The binder covered a patch of the PapG chaperone-binding domain-containing protein from Serratia where short stretches of strand met several loops and a bit of helix. Hydrophobic side chains lay there beside charged residues and accessible backbone. The binder was a nanobody, numbered here sequentially along its chain rather than by an antibody scheme. All structures and binding effects below were computed, and none came from an experiment.

Target sequence: MPGGAQCVAPEVSQNICDIRKRLIELNHGRLRAEEINGNAATAQLTVVCTMPFTVPVMSADRSGDLYFNGGKQFRSELKINGVDIGTGLVVKTNSAGTPLTLTSTLAGYDGSVGEFQGSKIIIVSLP

Starting nanobody: DVQLQASGGGSVQAGGSLRLSCVASQNIPDPVSMGWYRQVPGSQRERVALIFLDRIYYAGSVEGRFTISRDNAKNSIYLQMNNLKPEDSAVYYCRAGSETEYWGQGTQVTVSS

Predicted structure:
Amino acid sequence: MPGGAQCVAPEVSQNICDIRKRLIELNHGRLRAEEINGNAATAQLTVVCTMPFTVPVMSADRSGDLYFNGGKQFRSELKINGVDIGTGLVVKTNSAGTPLTLTSTLAGYDGSVGEFQGSKIIIVSLP
Amino acid sequence: DVQLQASGGGSVQAGGSLRLSCVASQNIPDPVSMGWYRQVPGSQRERVALIFLDRIYYAGSVEGRFTISRDNAKNSIYLQMNNLKPEDSAVYYCRAGSETEYWGQGTQVTVSS
């Protein structure tokens, strides 16, 4: 590709970026039914690169919603710094790392009783 | 502040082995990355072996032949280089990254055919 376009060659295979922790837990605790919709839990998500770099961070499946109970209603809406993780955001970072706020906000409560949980994969997209 | 001292380079024949050492002058708390890069004159430094977020990464050209290891008690990392090839000839630099990036001065590895 370096023939005709103005390409900025990336630092090929020199830089590695990832999320500092392999597992980040968001715990909403015990909630009564009337407390569920709008309830938010937060955690820190730190993005690190071996050298200074700017990388996109997003969910692997490009969705910001994690549905519970096998339905399409009751869900966690996941955001990083207020941005839907399905859309993702671009993060400038380095080896010191850049902390971001991961927020889970519950919505679409379906009246179910009992425990609900789920997981979603967040990735750092390398050039 | 923190200084990295690389050593263990030298000249060997193809098929030989060398062990590089890199000692930090003081403990680096919670290092994000520690590892080895190499540079041939006229080229950019390339990653050789790295411990990043508790995972080990090797360049494809050295995988299976080189082994990186870490000894926290001695503030040291090592690169065991086996089955060396002429194309492995380079200056090898150790690097540690945390809130600050630290580089060693480099140690020359020369592999003759």

At the start, the nanobody's CDR2 lay over the target's strands, while its framework reached the target's Gln14, Ile16 and Met51. CDR1 touched the target's Arg20 and Val48, and CDR3 hydrogen-bonded to Thr50, Ser95 and Ala96. Every replacement was made in the nanobody, and each mutant was compared with the reference, the best design up to that point.

## Mutant 1: Gly97Ala

Gly97, in CDR3, only grazed the target's Ser95. Once Gly97Ala was introduced, the predicted interaction strengthened, and this mutant became the reference. Alanine made the same faint contact, so the contacts did not explain the gain; its methyl group may have restrained the loop.

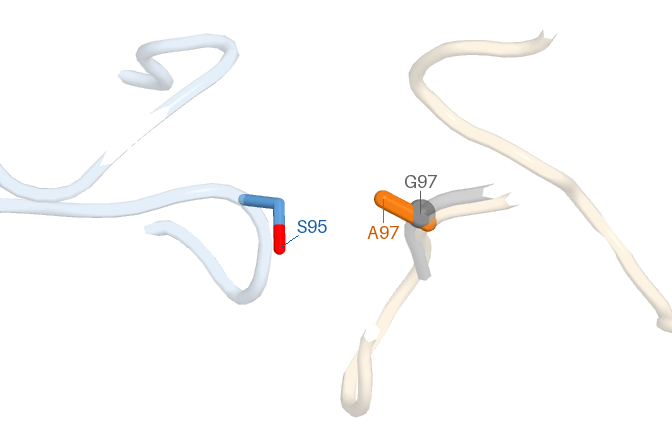
Gly97Ala beside the target's Ser95, with the old binder laid onto the new pose and the old residue gray, the new one orange and the target blue. The close-ups each come from a single predicted structure, whose polar contacts are dashed; a bond that most other predictions lack is treated as absent in the text.

## Mutant 2: Phe52Pro

Phe52, in CDR2, rested against the target's Ile16, Cys17, Asp18, Val48, Cys49 and Thr50. Phe52Pro behaved in the model as a severely compromised binder and was dropped. No reliable pose emerged. Proline probably could not cover the surface that the aromatic ring had spanned.

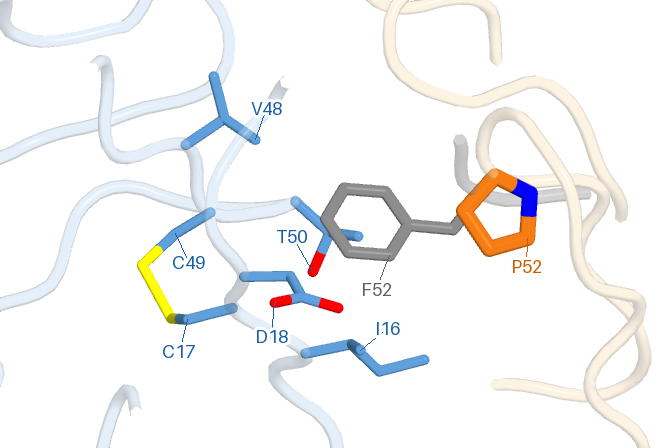
Phe52Pro laid onto the earlier pose, with the target's Ile16 to Asp18 and Val48 to Thr50.

## Mutant 3: Arg95Lys

Arg95, in CDR3, hydrogen-bonded to the backbone of the target's Thr50 and lay against Met51. The model said Arg95Lys weakened the interface, so the reference stood.

Lysine merely brushed the target's Glu11, and the pose shifted. The binder's Arg47 gained contact with the target's Ser13 but left Ile16, Tyr37 came off Met51, and Ser98 lost its bond to Ser95. Positive charge alone was apparently insufficient without arginine's reach and flat, hydrogen-bonding guanidinium group.

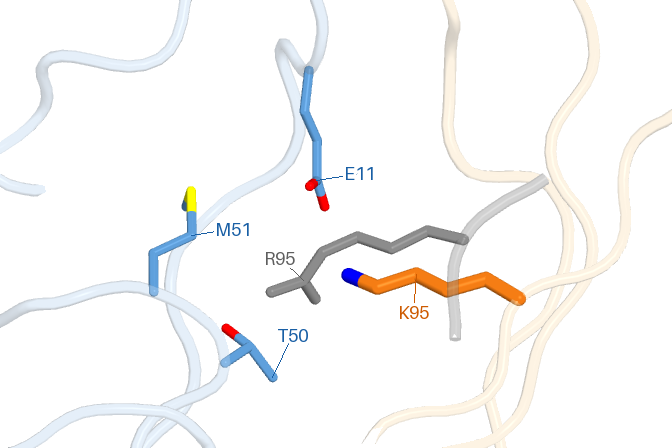
Arg95Lys with the target's Glu11, Thr50 and Met51.

## Mutant 4: Arg95Gln

Glutamine was next to replace the arginine that held the target's Thr50 and Met51. Predicted binding under Arg95Gln was badly impaired, and arginine stayed. The model could not place this mutant with confidence. Glutamine can donate hydrogen bonds, but it may have been too short to make this one.

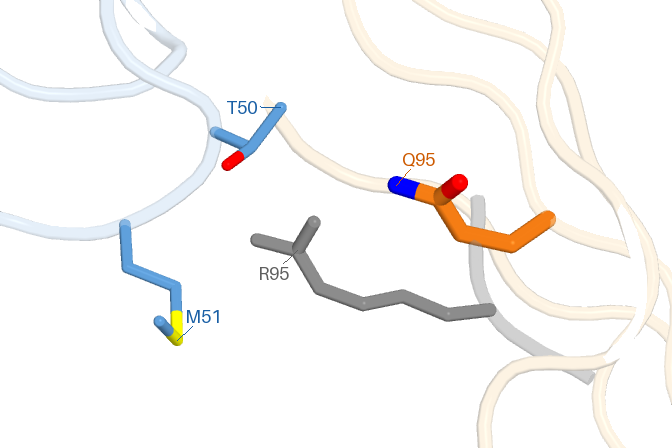
Arg95Gln with the target's Thr50 and Met51.

## Mutant 5: Arg95Asn

The same arginine, bonded to the target's Thr50 backbone, was changed to asparagine. Here Arg95Asn sharply lowered predicted binding and was set aside. Again the pose was uncertain, as might be expected of a still shorter amide unable to reach Thr50 or Met51.

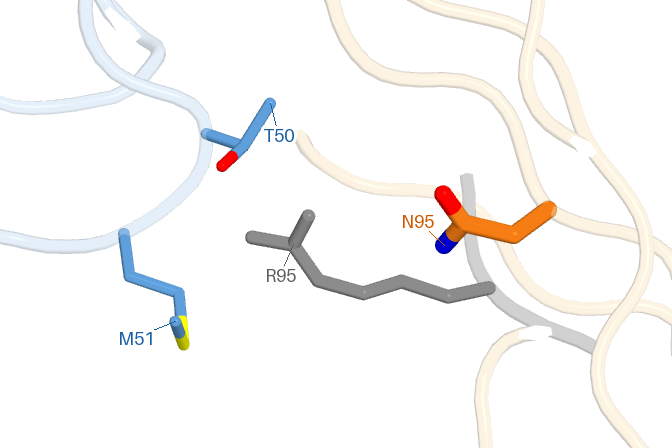
Arg95Asn with the target's Thr50 and Met51.

## Mutant 6: Phe52Asp

Aspartate replaced the CDR2 ring that lay across both target strands. Once Phe52Asp was introduced, the modelled interaction weakened greatly, and the reference was unchanged. No dependable pose was found. Besides losing the ring's packing, the mutant would have brought a negative charge near hydrophobic residues and the target's Asp18.

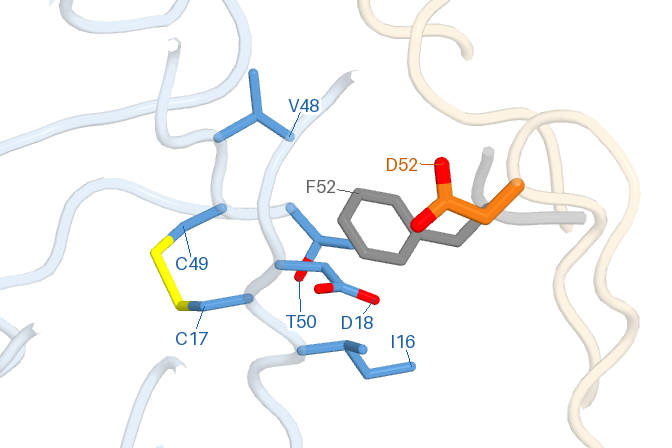
Phe52Asp laid onto the earlier pose, with the target's Ile16 to Asp18 and Val48 to Thr50.

## Mutant 7: Tyr57Asn/Ser98Gly

Tyr57, in CDR2, leaned on the target's Ile16, while Ser98, in CDR3, bonded through its backbone to the target's Ser95 and Ala96. Tyr57Asn/Ser98Gly behaved in the model as an improved binder, and both replacements entered the reference.

Asn57 still touched Ile16, although the binder's Arg47 no longer did. Gly98 kept both hydrogen bonds, which required no side chain. The contacts offered no clear reason for the gain, and neither replacement could be credited alone.

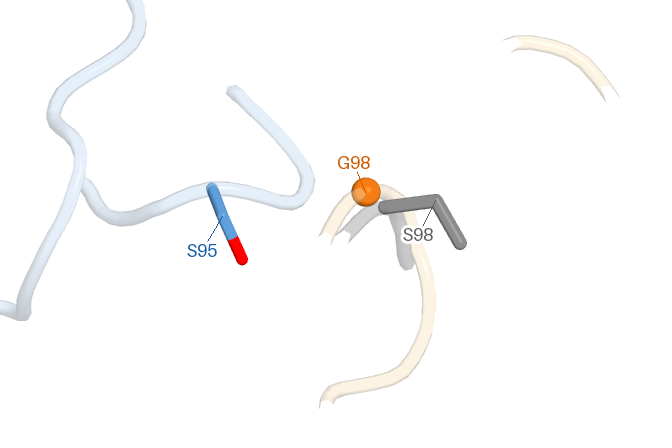
Ser98Gly with the target's Ser95.

## Mutant 8: Val32Ser

Val32, in CDR1, sat against the target's Val48. The model said Val32Ser strengthened the interface, and it was carried forward.

Serine gave up that contact and hydrogen-bonded to the backbone of the target's Ser95. The binder's Arg47 regained Ile16, Phe52 shifted its contact from Asp18 to Cys49, and Leu50 eased off Thr50. A small polar side chain probably suited this position because it could tie CDR1 to the target loop already held by CDR3.

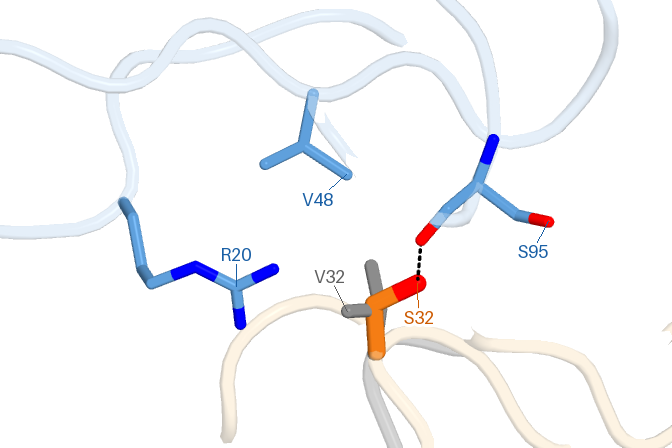
Val32Ser with the target's Arg20, Val48 and Ser95.

## Mutant 9: Leu53Phe

Leu53, in CDR2, nestled against the target's Asp18, Arg20 and Val48. Predicted binding under Leu53Phe was severely impaired, so leucine remained.

Phenylalanine kept Arg20 and Val48 but lost Asp18, and the neighboring Phe52 came off the target's Cys49. The binder's Asp30 gained a salt bridge with Arg20, which did not compensate. The rigid ring probably fitted this space less well than leucine.

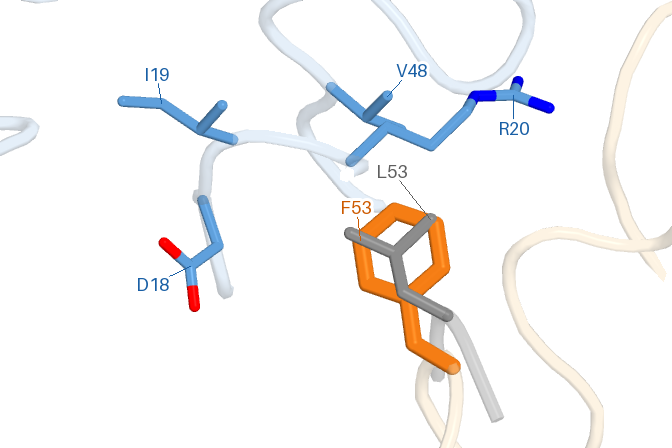
Leu53Phe with the target's Asp18, Ile19, Arg20 and Val48.

## Mutant 10: Ser33Gly/Arg55Ser

Ser33, in CDR1, skimmed the target's Thr50. Arg55, in CDR2, formed a salt bridge with the target's Asp18 while lying against the like-charged Arg22. Here Ser33Gly/Arg55Ser greatly lowered predicted binding, and neither was kept.

Gly33 made no lasting contact, Ser55 hydrogen-bonded to Arg22, and the binder's Leu50 settled on Thr50. Losing the salt bridge may have outweighed any relief from charge repulsion, but the glycine could also have contributed.

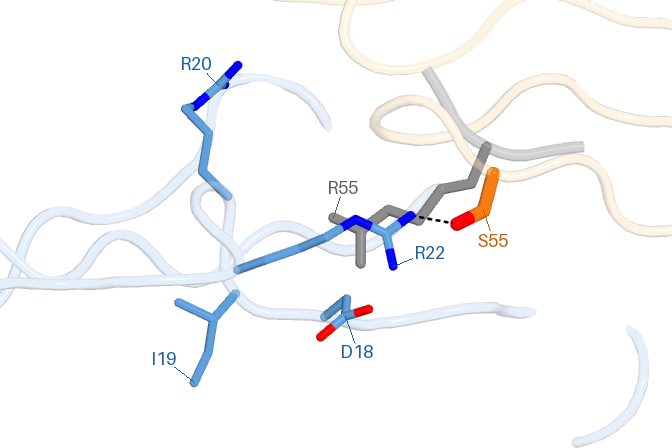
Arg55Ser with the target's Asp18, Ile19, Arg20 and Arg22.

## Mutant 11: Gly98Tyr

Gly98 held the target's Ser95 and Ala96 through backbone hydrogen bonds. Once Gly98Tyr was introduced, the predicted interaction became much weaker, and glycine was retained. Tyrosine made only glancing contact with those residues, and both bonds disappeared. Since serine and glycine had each allowed them, bulk probably kept the backbones apart.

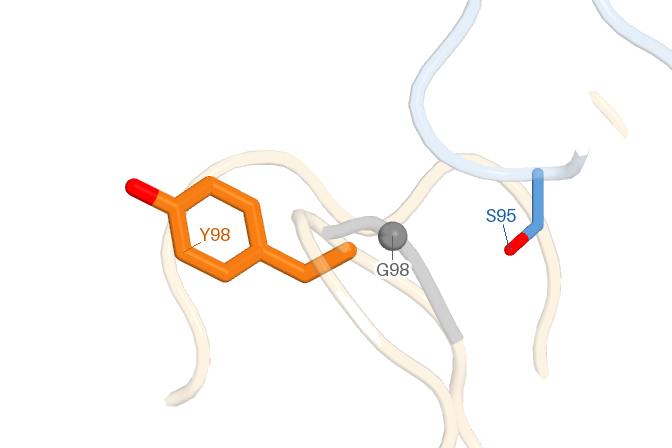
Gly98Tyr with the target's Ser95.

## Mutant 12: Leu53Ile/Asn57Thr

Leu53 touched the target's Asp18, Arg20 and Val48, and Asn57 touched Ile16. Leu53Ile/Asn57Thr behaved in the model as a compromised binder and was discarded.

Thr57 kept Ile16, but Ile53 retained only Arg20. The binder's Asp54 gained a salt bridge with the target's Arg22, while Trp103 left Met51. Isoleucine branches closer to the backbone than leucine and may have fitted poorly, though its effect was not separated from the threonine's.

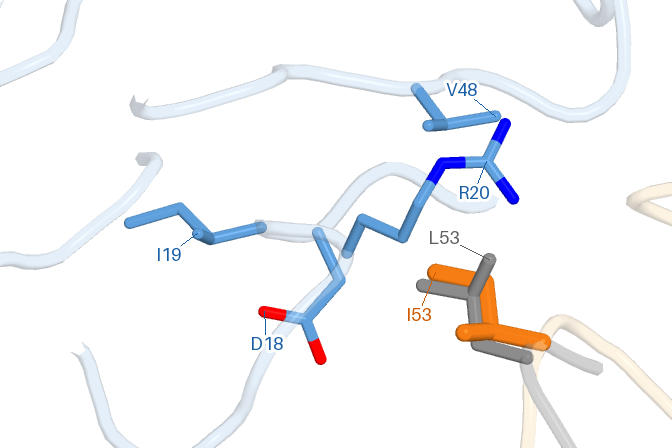
Leu53Ile with the target's Asp18, Ile19, Arg20 and Val48.

## Mutant 13: Leu50Val

The binder's Leu50, in CDR2, lightly brushed the target's Ile16 and Thr50. The model said Leu50Val left the interface about as strong as before, and the reference kept leucine. Valine grazed only Ile16. With so little contact to lose, the shorter side chain presumably cost little.

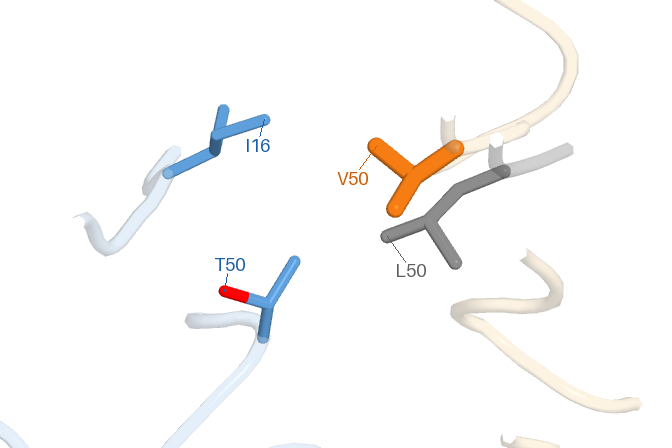
Leu50Val with the target's Ile16 and Thr50.

## Mutant 14: Phe52Asn

In the current reference, Phe52 covered the target's Ile16, Cys17, Val48, Cys49 and Thr50. Predicted binding under Phe52Asn was heavily impaired, and the replacement was dropped. The model found no convincing pose. Because asparagine is neutral, this suggested that losing the broad nonpolar ring was damaging even without aspartate's charge.

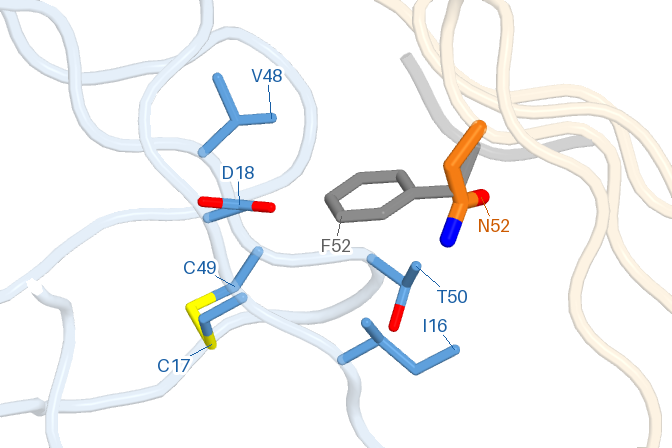
Phe52Asn laid onto the earlier pose, with the target's Ile16 to Asp18 and Val48 to Thr50.

## Mutant 15: Glu99Asp

Glu99, in CDR3, made only marginal contact with the target's Ala96. Here Glu99Asp kept predicted binding roughly steady and was not adopted. Aspartate preserved both the charge and the faint contact, suggesting that side-chain length mattered little at this edge.

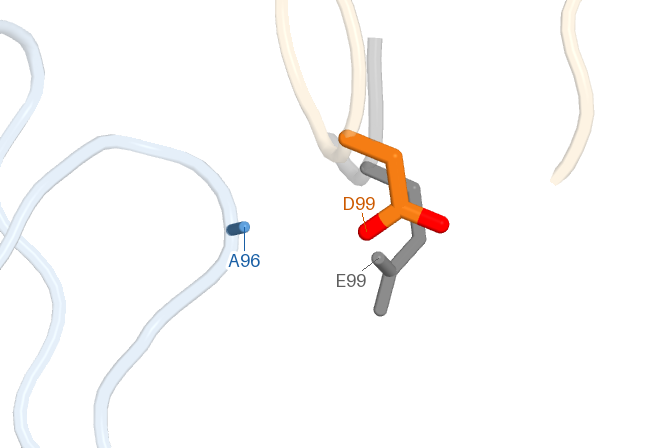
Glu99Asp with the target's Ala96.

## Mutant 16: Ser33Tyr/Arg95Pro

Ser33 just reached the target's Thr50, while Arg95 bonded to that residue's backbone and rested on Met51. Once Ser33Tyr/Arg95Pro was introduced, the modelled interaction weakened, and the reference stood.

Tyr33 pressed against Thr50, but Pro95 had no stable contact. The binder's Tyr37 and Trp103 both left Met51, and Phe52 traded Cys49 for Asp18. Tyrosine may have partly offset the missing arginine, but neither replacement was tested alone.

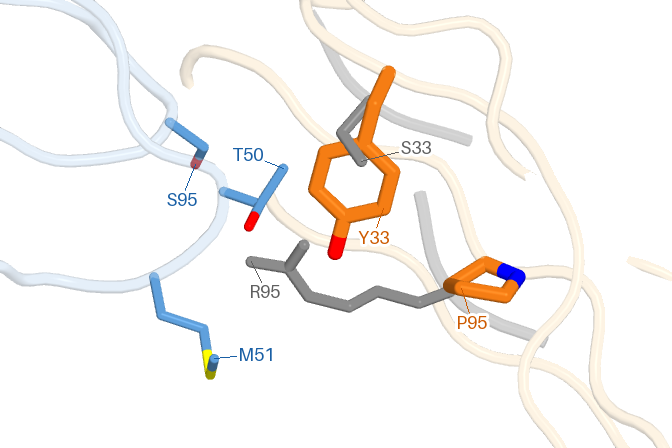
Ser33Tyr/Arg95Pro with the target's Thr50, Met51 and Ser95.

## Mutant 17: Arg95Asp

This replacement reversed the charge of the residue holding the target's Thr50 and Met51. Arg95Asp behaved in the model as a greatly compromised binder and was not kept.

Aspartate made no persistent contact. The binder's Tyr37 lost Met51 and Arg47 lost Gln14 and Ile16, although Asp30 and Asp54 gained salt bridges with the target's Arg20 and Arg22, respectively. A short carboxylate cannot donate arginine's hydrogen bond, and losing that anchor probably loosened the nearby framework contacts.

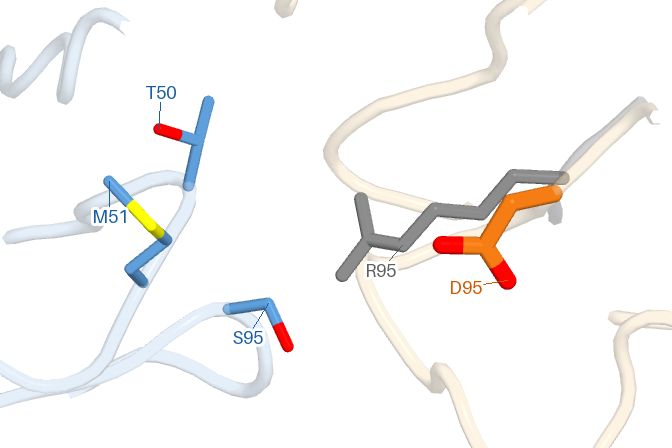
Arg95Asp with the target's Thr50, Met51 and Ser95.

## Mutant 18: Phe52Met/Ala97Met

Phe52 spanned the target's strands around Cys17 and Val48, while Ala97 grazed Ser95. The model said Phe52Met/Ala97Met weakened the interface drastically, leaving the reference in place. No trustworthy pose resulted. Flexible methionine may have been a poor substitute for the flat ring, or may have crowded CDR3 at position 97; the pair could not distinguish these possibilities.

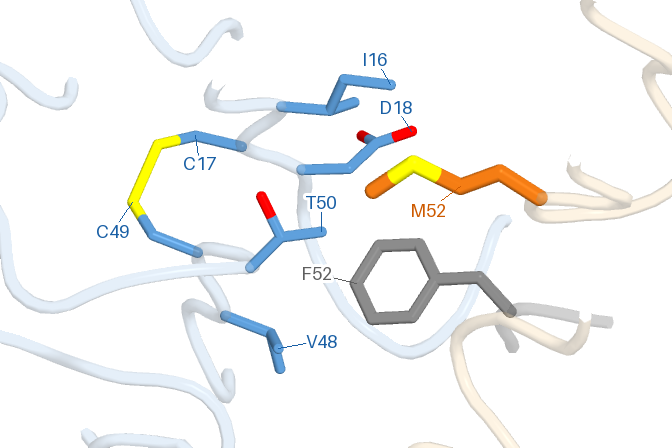
Phe52Met laid onto the earlier pose, with the target's Ile16 to Asp18 and Val48 to Thr50.

## What the target asked of a binder

The best design was mutant 8, carrying Val32Ser/Tyr57Asn/Gly97Ala/Ser98Gly. It was predicted to bind far better than the starting nanobody, with a confidently modelled interface.

Final nanobody: DVQLQASGGGSVQAGGSLRLSCVASQNIPDPSSMGWYRQVPGSQRERVALIFLDRINYAGSVEGRFTISRDNAKNSIYLQMNNLKPEDSAVYYCRAAGETEYWGQGTQVTVSS

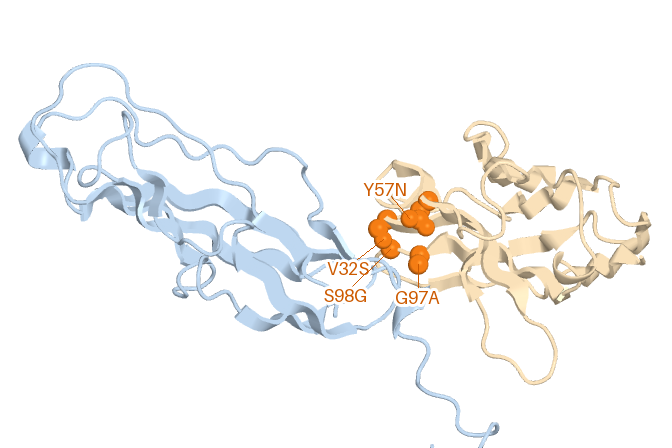
The final complex, with the target pale blue, the binder pale orange and side chains differing from the start as orange spheres.

The predictions favored two anchors on the binder: phenylalanine at 52, lying across the target's strands, and arginine at 95, reaching the Thr50 backbone and Met51. Around them, the preferred design had leucine at 53 against the target's Val48 and, on less direct evidence, arginine at 55 paired with Asp18. The framework's Tyr37 and Trp103 covered Met51 and Arg47 held Gln14, though these were never varied.

Near the target's Ser95 and Ala96, the predictions favored small residues: a hydrogen-bonding serine at 32, alanine at 97, and glycine or serine at 98 to let the backbones meet. Position 57 did not require an aromatic ring, and positions 50 and 99 tolerated conservative changes. The predictions argued against removing either anchor, putting a ring at 53 or 98, or counting on new salt bridges at the rim to repay lost contacts in the center.